# Mutating a minibinder against a Bacillales macro domain

The binder covers two helices and their neighbouring loops on a macro domain-containing protein from Bacillales. This surface mixes tyrosines and aliphatic side chains with acidic and other polar groups.

Target sequence: MLSAKRGDITTVTNVDYICNAANGKGTMGGGVAAAIKGAGGESIEQEAVAYCEKNKPKRGELYTTTAASLPYEEIIHLVTMEAPEEKSNYDVVYSCLQALIRYCQENHIYRVALPALGTATGGLDPDTVAIYYRELLHNVREVQFIAVDIDETFIQALEAE

Starting binder, 63 residues: MDEYAELFAGLDDEALEELFRRIADLNDEDVSRKGLSREETREIALFFFRLQRIAREIADARQ

Computed backbone of the complex, before any changes:
Amino acid sequence: MLSAKRGDITTVTNVDYICNAANGKGTMGGGVAAAIKGAGGESIEQEAVAYCEKNKPKRGELYTTTAASLPYEEIIHLVTMEAPEEKSNYDVVYSCLQALIRYCQENHIYRVALPALGTATGGLDPDTVAIYYRELLHNVREVQFIAVDIDETFIQALEAE
Amino acid sequence: MDEYAELFAGLDDEALEELFRRIADLNDEDVSRKGLSREETREIALFFFRLQRIAREIADARQ
Repeated sequence: MLSAKRGDITTVTNVDYICNAANGKGTMGGGVAAAIKGAGGESIEQEAVAYCEKNKPKRGELYTTTAASLPYEEIIHLVTMEAPEEKSNYDVVYSCLQALIRYCQENHIYRVALPALGTATGGLDPDTVAIYYRELLHNVREVQFIAVDIDETFIQALEAE
Repeated sequence: MDEYAELFAGLDDEALEELFRRIADLNDEDVSRKGLSREETREIALFFFRLQRIAREIADARQ
């Protein structure tokens, strides 16, 4: 199931998990990542960097950290780029969403919030990313996905369908 | 879409991987869509998404 809400993902209630639009280095200096670090604490970034240095996750993969002071079970980091400020592509978005679905099903995660992937510095078209979200997430019956972003263009694209 | 699934099933693994990467790149291109309505642009993007999904599902089934 998929719904959309304009706002700051760190303020979402009624979910146990939120996602980050992550890079493969684990740094959280901009965008959604910076908001999560700022609200939850620097230990989230310290965990992410340590994970990425050891495991070198590729685009399309995910990993988790603690949520520190945020009221969530974990932060799910969806790796959309290898390095900060790298452009994304739709194949990476597809892979990230599939990985998220599998992770939620395997771990019995029923409610999760996620940001727009790849639409800001990634350069992807919000209308097209919205198609990927609907086509991949809407029919996952056991998971409530809440797309949350400050970018009104992406949220409106999800609601227009 | 069944005819595309049949066509894609006839490709070897390397050709199939190249195909779905190229379909994703077409969506990734910063191509002006001047002269198309928002609805027409979404219809095209949905078509390319469905082709990509077919190719990925065939590739995944072979693993």

Nothing here is measured: every structure and outcome is a computed prediction. Each variant is made from, and compared with, the parent sequence, meaning the best design so far. All mutations are in the binder.

## A45->L

Is the A45->L variant a stronger binder?

Result: No, it is predicted to be much weaker. A45, in binder helix 3, rests against target T128. With leucine, no reliable complex emerges, perhaps because the larger side chain crowds the interface.

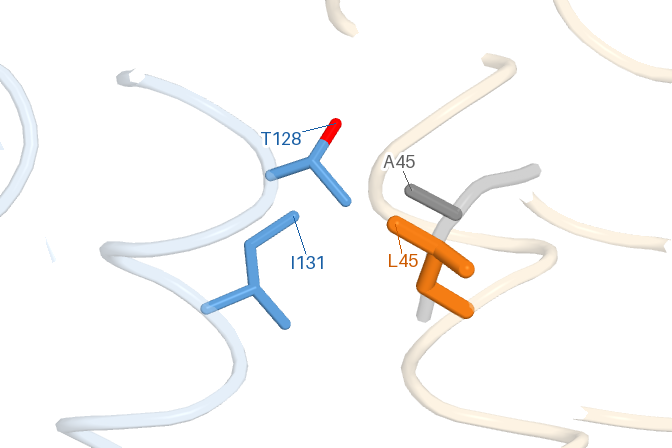
A45->L beside target T128 and I131, with the old side chain gray, the new one orange and target residues blue. Throughout, dashed lines are the polar contacts of just the one model drawn; the discussion ignores those that don't recur across predictions.

## A24->D + R33->N + F49->Q

How would you characterise binding after these mutations?

Result: Severely impaired, by prediction. In the parent, A24 on helix 2 touches target D91, loop residue R33 has no steady partner, and F49 on helix 3 lies against target Y94, Y132, E135 and L136. The variant cannot be placed with confidence. Charge repulsion at D91 and lost aromatic packing are both plausible causes.

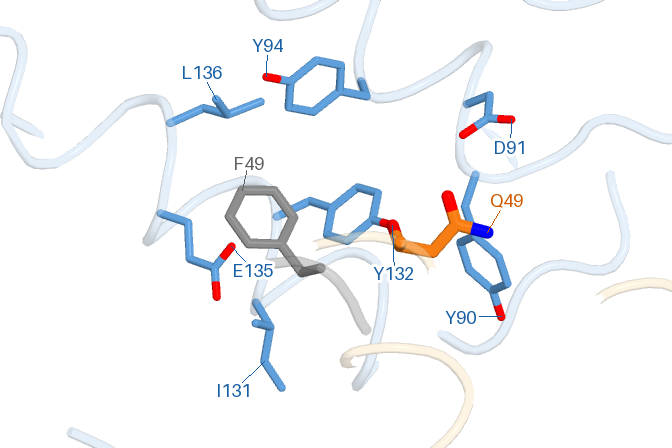
F49->Q among target residues including Y94, Y132, E135 and L136.

## R56->I

After R56->I, does the binder bind more or less avidly?

Result: Less avidly, the prediction suggests. On helix 3, R56 forms a salt bridge with target D91 and hydrogen bonds to its backbone, S95 and Q98. Isoleucine keeps only the packing against target Y94, and binder Q52 loses its hydrogen bond to D91. Losing this polar network probably explains the decline.

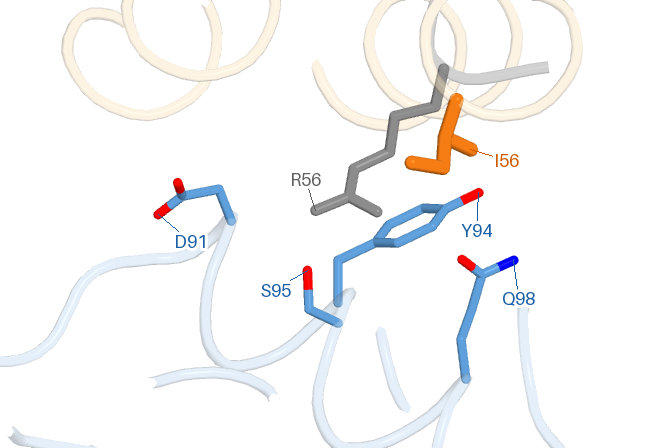
R56->I with target D91, Y94, S95 and Q98.

## R42->K + A45->R + F49->I

Suppose these helix 3 mutations were introduced. What would happen to binding?

Result: It would be expected to weaken greatly. The parent's R42 pairs with target D127, A45 meets T128, and F49 lies against Y94 and Y132. The variant has no dependable bound arrangement. Crowding at 45 or loss of the ring at 49 could contribute, but neither is isolated.

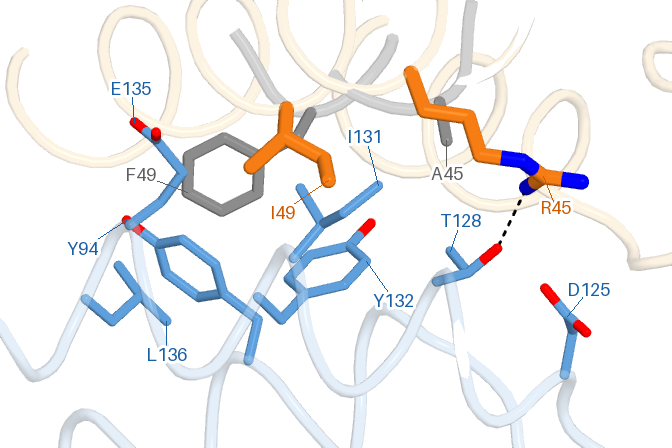
F49->I and A45->R near target Y94, T128, I131 and Y132.

## R56->M

Does R56->M make a stronger binder?

Result: No, modelled binding is weaker. Like isoleucine, methionine retains target Y94 but gives up the polar links to D91, S95 and Q98. Binder Q52 again loses its bond to D91. New packing between binder F20 and target Y94 apparently cannot compensate.

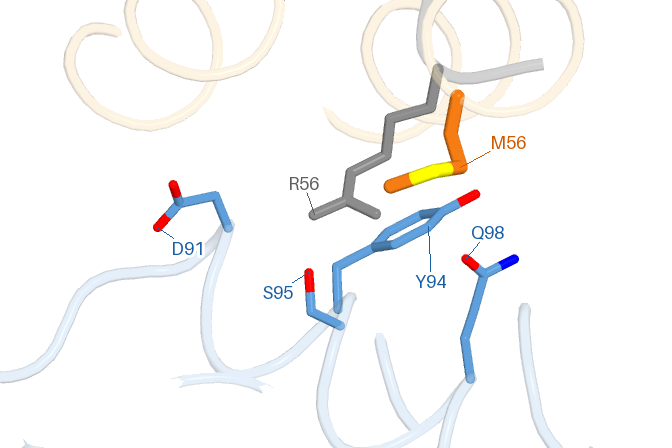
R56->M with target D91, Y94, S95 and Q98.

## R53->L

What is the binding outcome of R53->L?

Result: Predicted binding is greatly impaired. R53, on helix 3, leans on target Y94 and forms a salt bridge with E135. Leucine yields no trustworthy complex, so this spot beside an acid may prefer a long, positive side chain.

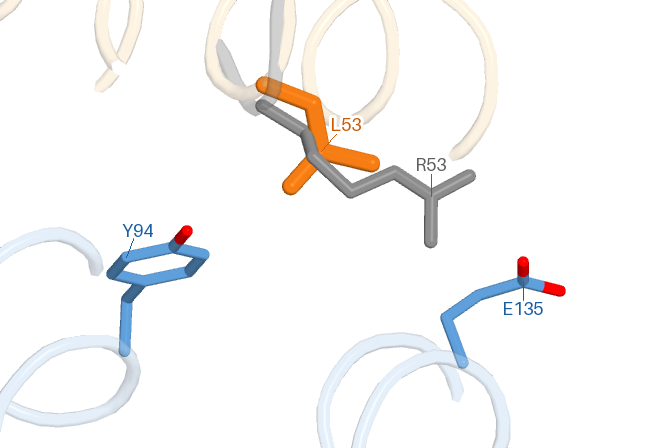
R53->L beside target Y94 and E135.

## F49->L

With F49->L, is the target bound more or less avidly?

Result: Less avidly, as computed. Phenylalanine fits among target Y94, Y132, E135 and L136, whereas leucine leaves the binder's placement uncertain. Hydrophobicity alone seems a poor substitute for a broad, flat ring.

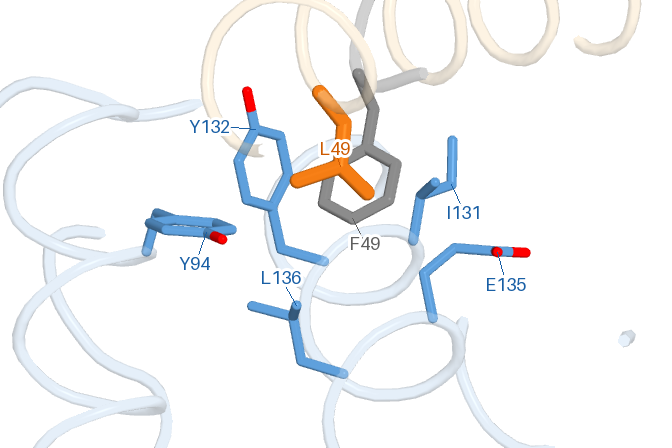
F49->L with target Y94, I131, Y132, E135 and L136.

## F48->A

What would happen to binding if F48->A were introduced?

Result: It is predicted to improve, and this variant becomes the parent sequence. Neither residue at this helix 3 position makes steady contact with the target. Elsewhere, binder N27 gains packing against target T128, and binder Q52 against Y94. Removing bulk may let those residues settle closer.

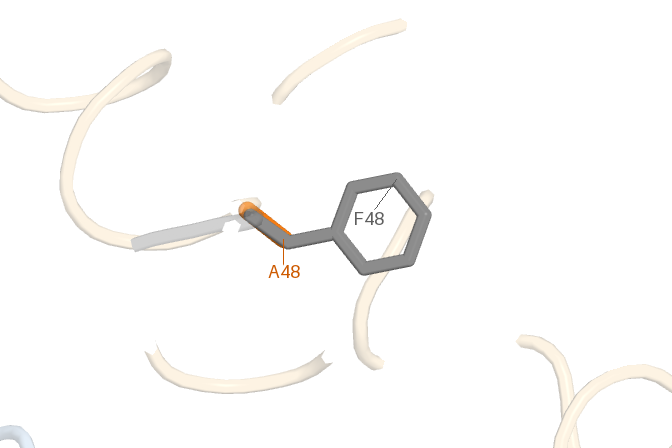
F48->A, with no target residue near enough to draw.

## L46->R

Is the L46->R variant a stronger binder?

Result: No, it is predicted to be weaker. L46, on helix 3, touches target I131 and E135. Arginine keeps I131 and forms a salt bridge with target E161, but loses E135, while binder Q52 loses Y94. The added charge pair seems not to repay the lost packing.

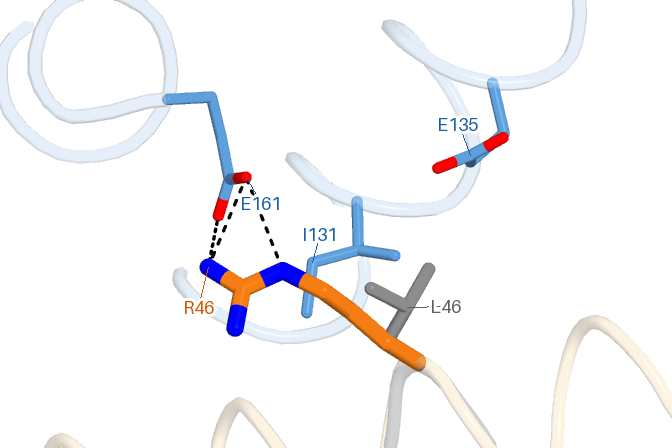
L46->R near target I131, E135 and E161.

## R42->V

How would you describe binding after R42->V?

Result: Impaired, according to the prediction. Valine touches target D127 and I131 but cannot keep arginine's salt bridge to D127, a likely cause. Binder F49 also gains contact with target I131, while binder N27 loses T128.

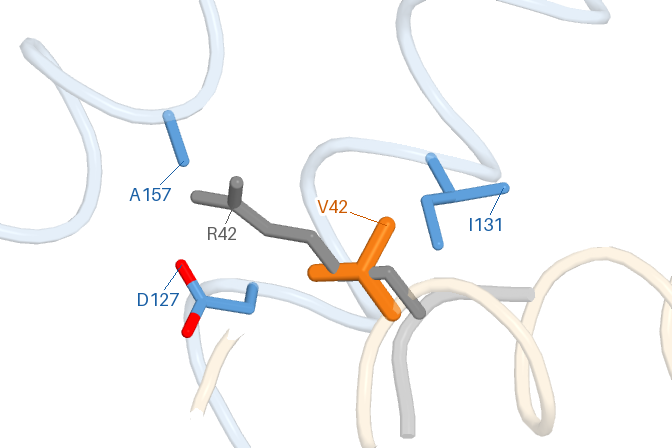
R42->V near target D127, I131 and A157.

## N27->V

After N27->V, does the binder bind more or less avidly?

Result: Far less avidly, as modelled. N27, on helix 2, sits against target Y90 and T128 and hydrogen bonds to Y132. Valine gives no convincing complex. It branches close to the backbone, which may suit both the helix and this site poorly.

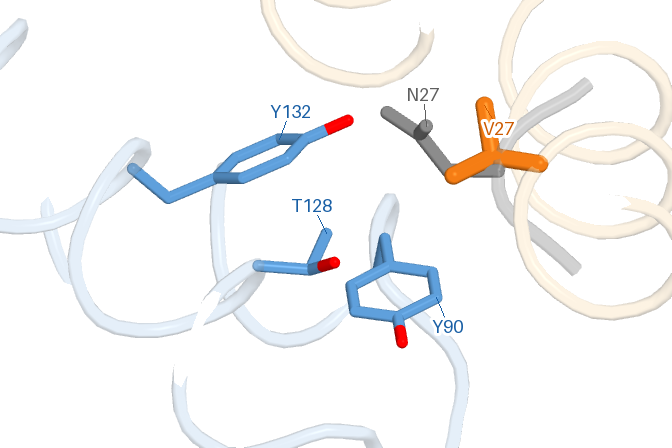
N27->V with target Y90, T128 and Y132.

## A24->G + D28->N + R53->K

Suppose these mutations were made together. How would binding respond?

Result: It is expected to improve, and all three enter the parent sequence. On helix 2, G24 only grazes target D91, where alanine rested, while N28 settles against target Y90, which aspartate merely brushed. K53 keeps target Y94 without the E135 salt bridge.

Binder F20 and R21 now reach target D91, and F20 also meets Y94, although binder N27, R42 and L46 lose packing against T128, D127 and I131, respectively. Less bulk and negative charge may help helix 2 approach this acidic surface, but no single mutation can be credited.

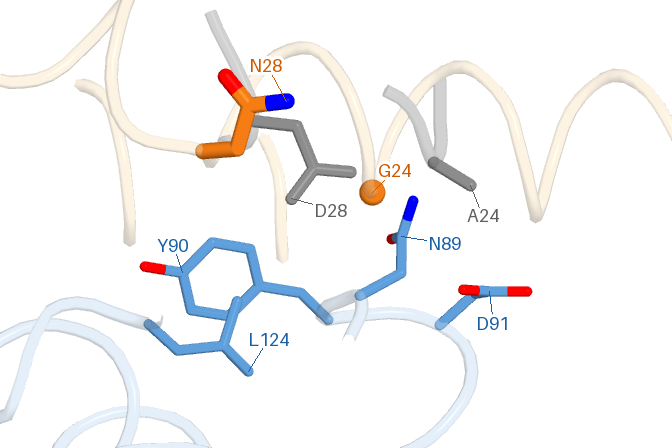
D28->N and A24->G near target N89, Y90, D91 and L124.

## A45->L on the current parent

Does A45->L give a stronger binder in this background?

Result: No, computed binding is weaker. Leucine touches target T128 as alanine does, but binder R21 loses target D91, and binder D25 loses a hydrogen bond to target N89. The extra bulk may nudge the binder out of position.

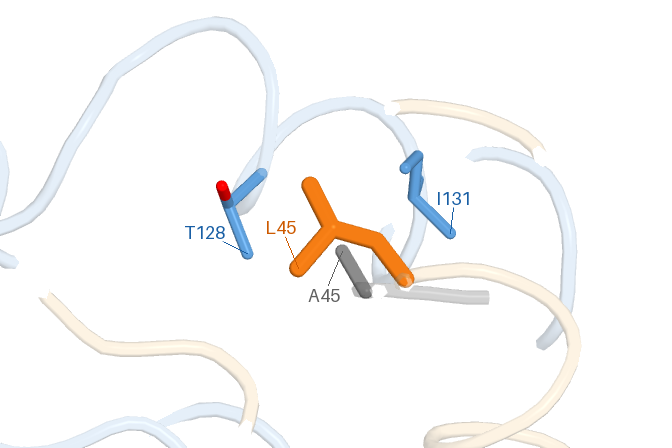
A45->L beside target T128 and I131.

## N27->L

What is the binding outcome of N27->L?

Result: Predicted binding is greatly improved, and L27 joins the parent sequence. Leucine keeps target Y90 and trades the Y132 hydrogen bond for packing against Y132 and T128. Binder R38 and L46 gain packing against target D127 and I131, respectively. Since valine fared badly, albeit in an earlier parent, leucine's reach and shape probably matter alongside its hydrophobicity.

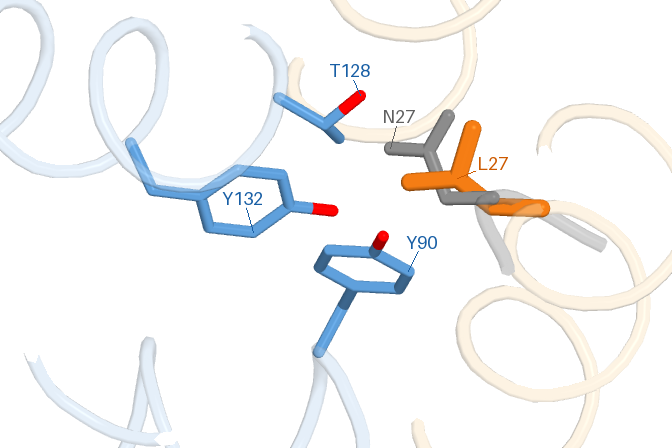
N27->L with target Y90, T128 and Y132.

## F49->Y

After F49->Y, does the binder bind more or less avidly?

Result: Apparently neither; predicted binding is about the same, so the parent keeps F49. Tyrosine meets the same target residues, Y94, Y132, E135 and L136, suggesting that the ring matters and the hydroxyl adds little.

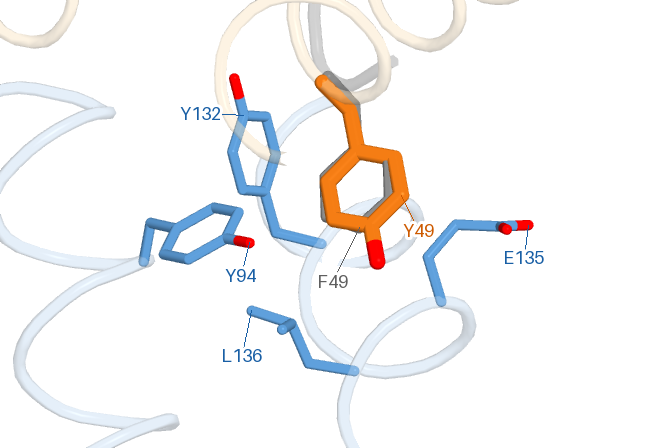
F49->Y with target Y94, Y132, E135 and L136.

## T41->I + I44->L + R50->Q

What would these helix 3 mutations do to binding?

Result: Little change is predicted, and the parent stays. Position 41 only skims target D125 and T128 either way, position 44 has no steady partner, and Q50 gains just a glancing contact with target E135. Binder R38 loses packing against target D127 at little apparent cost.

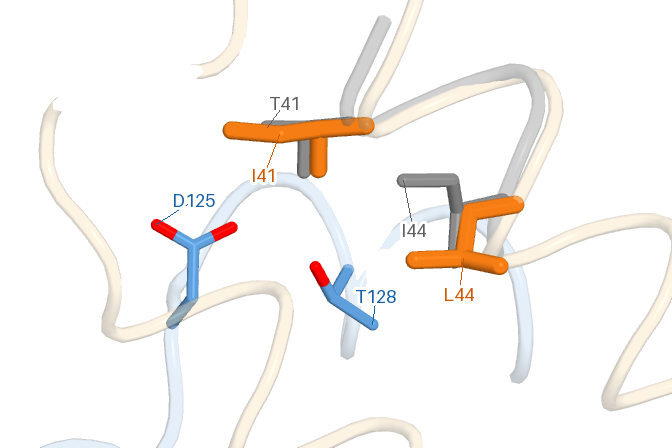
T41->I and I44->L with target D125 and T128.

## What this target wants from a binder

The best design carries A24->G + N27->L + D28->N + F48->A + R53->K and is predicted to bind far better than the start.

Final sequence: MDEYAELFAGLDDEALEELFRRIGDLLNEDVSRKGLSREETREIALFAFRLQKIAREIADARQ

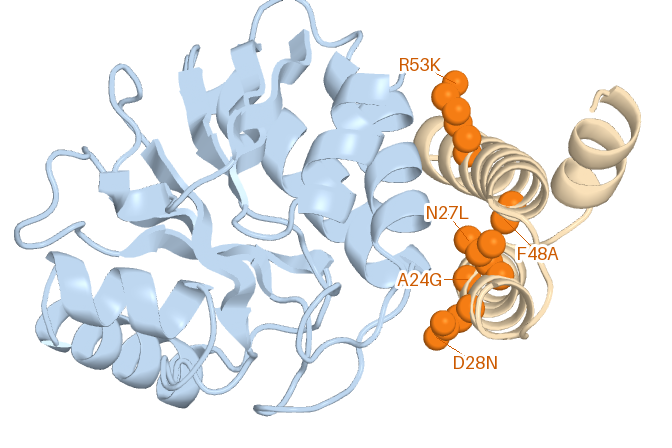
The final complex, with the target pale blue, the binder pale orange and side chains that differ from the start as orange spheres.

The predictions favor nonpolar packing on the target's tyrosines: leucine at binder position 27 against Y90 and Y132, and an aromatic ring at 49 against Y94 and Y132. Nearby, they favor a small alanine at 45 and leucine at 46, both against target I131 in the final complex.

Around this core, they favor long, positive side chains. In the final complex, binder R56 hydrogen bonds to target S95 and Q98, R42 pairs with target E161, and R38, never varied, pairs with D127. Position 53 accepts arginine or lysine. Alanine is preferred to phenylalanine at 48, while G24, N28 and K53 are supported only as a group.

The predictions argue against bulk at 45, valine at 27, arginine at 46, removing the ring at 49, and aliphatic replacements at 42, 53 or 56.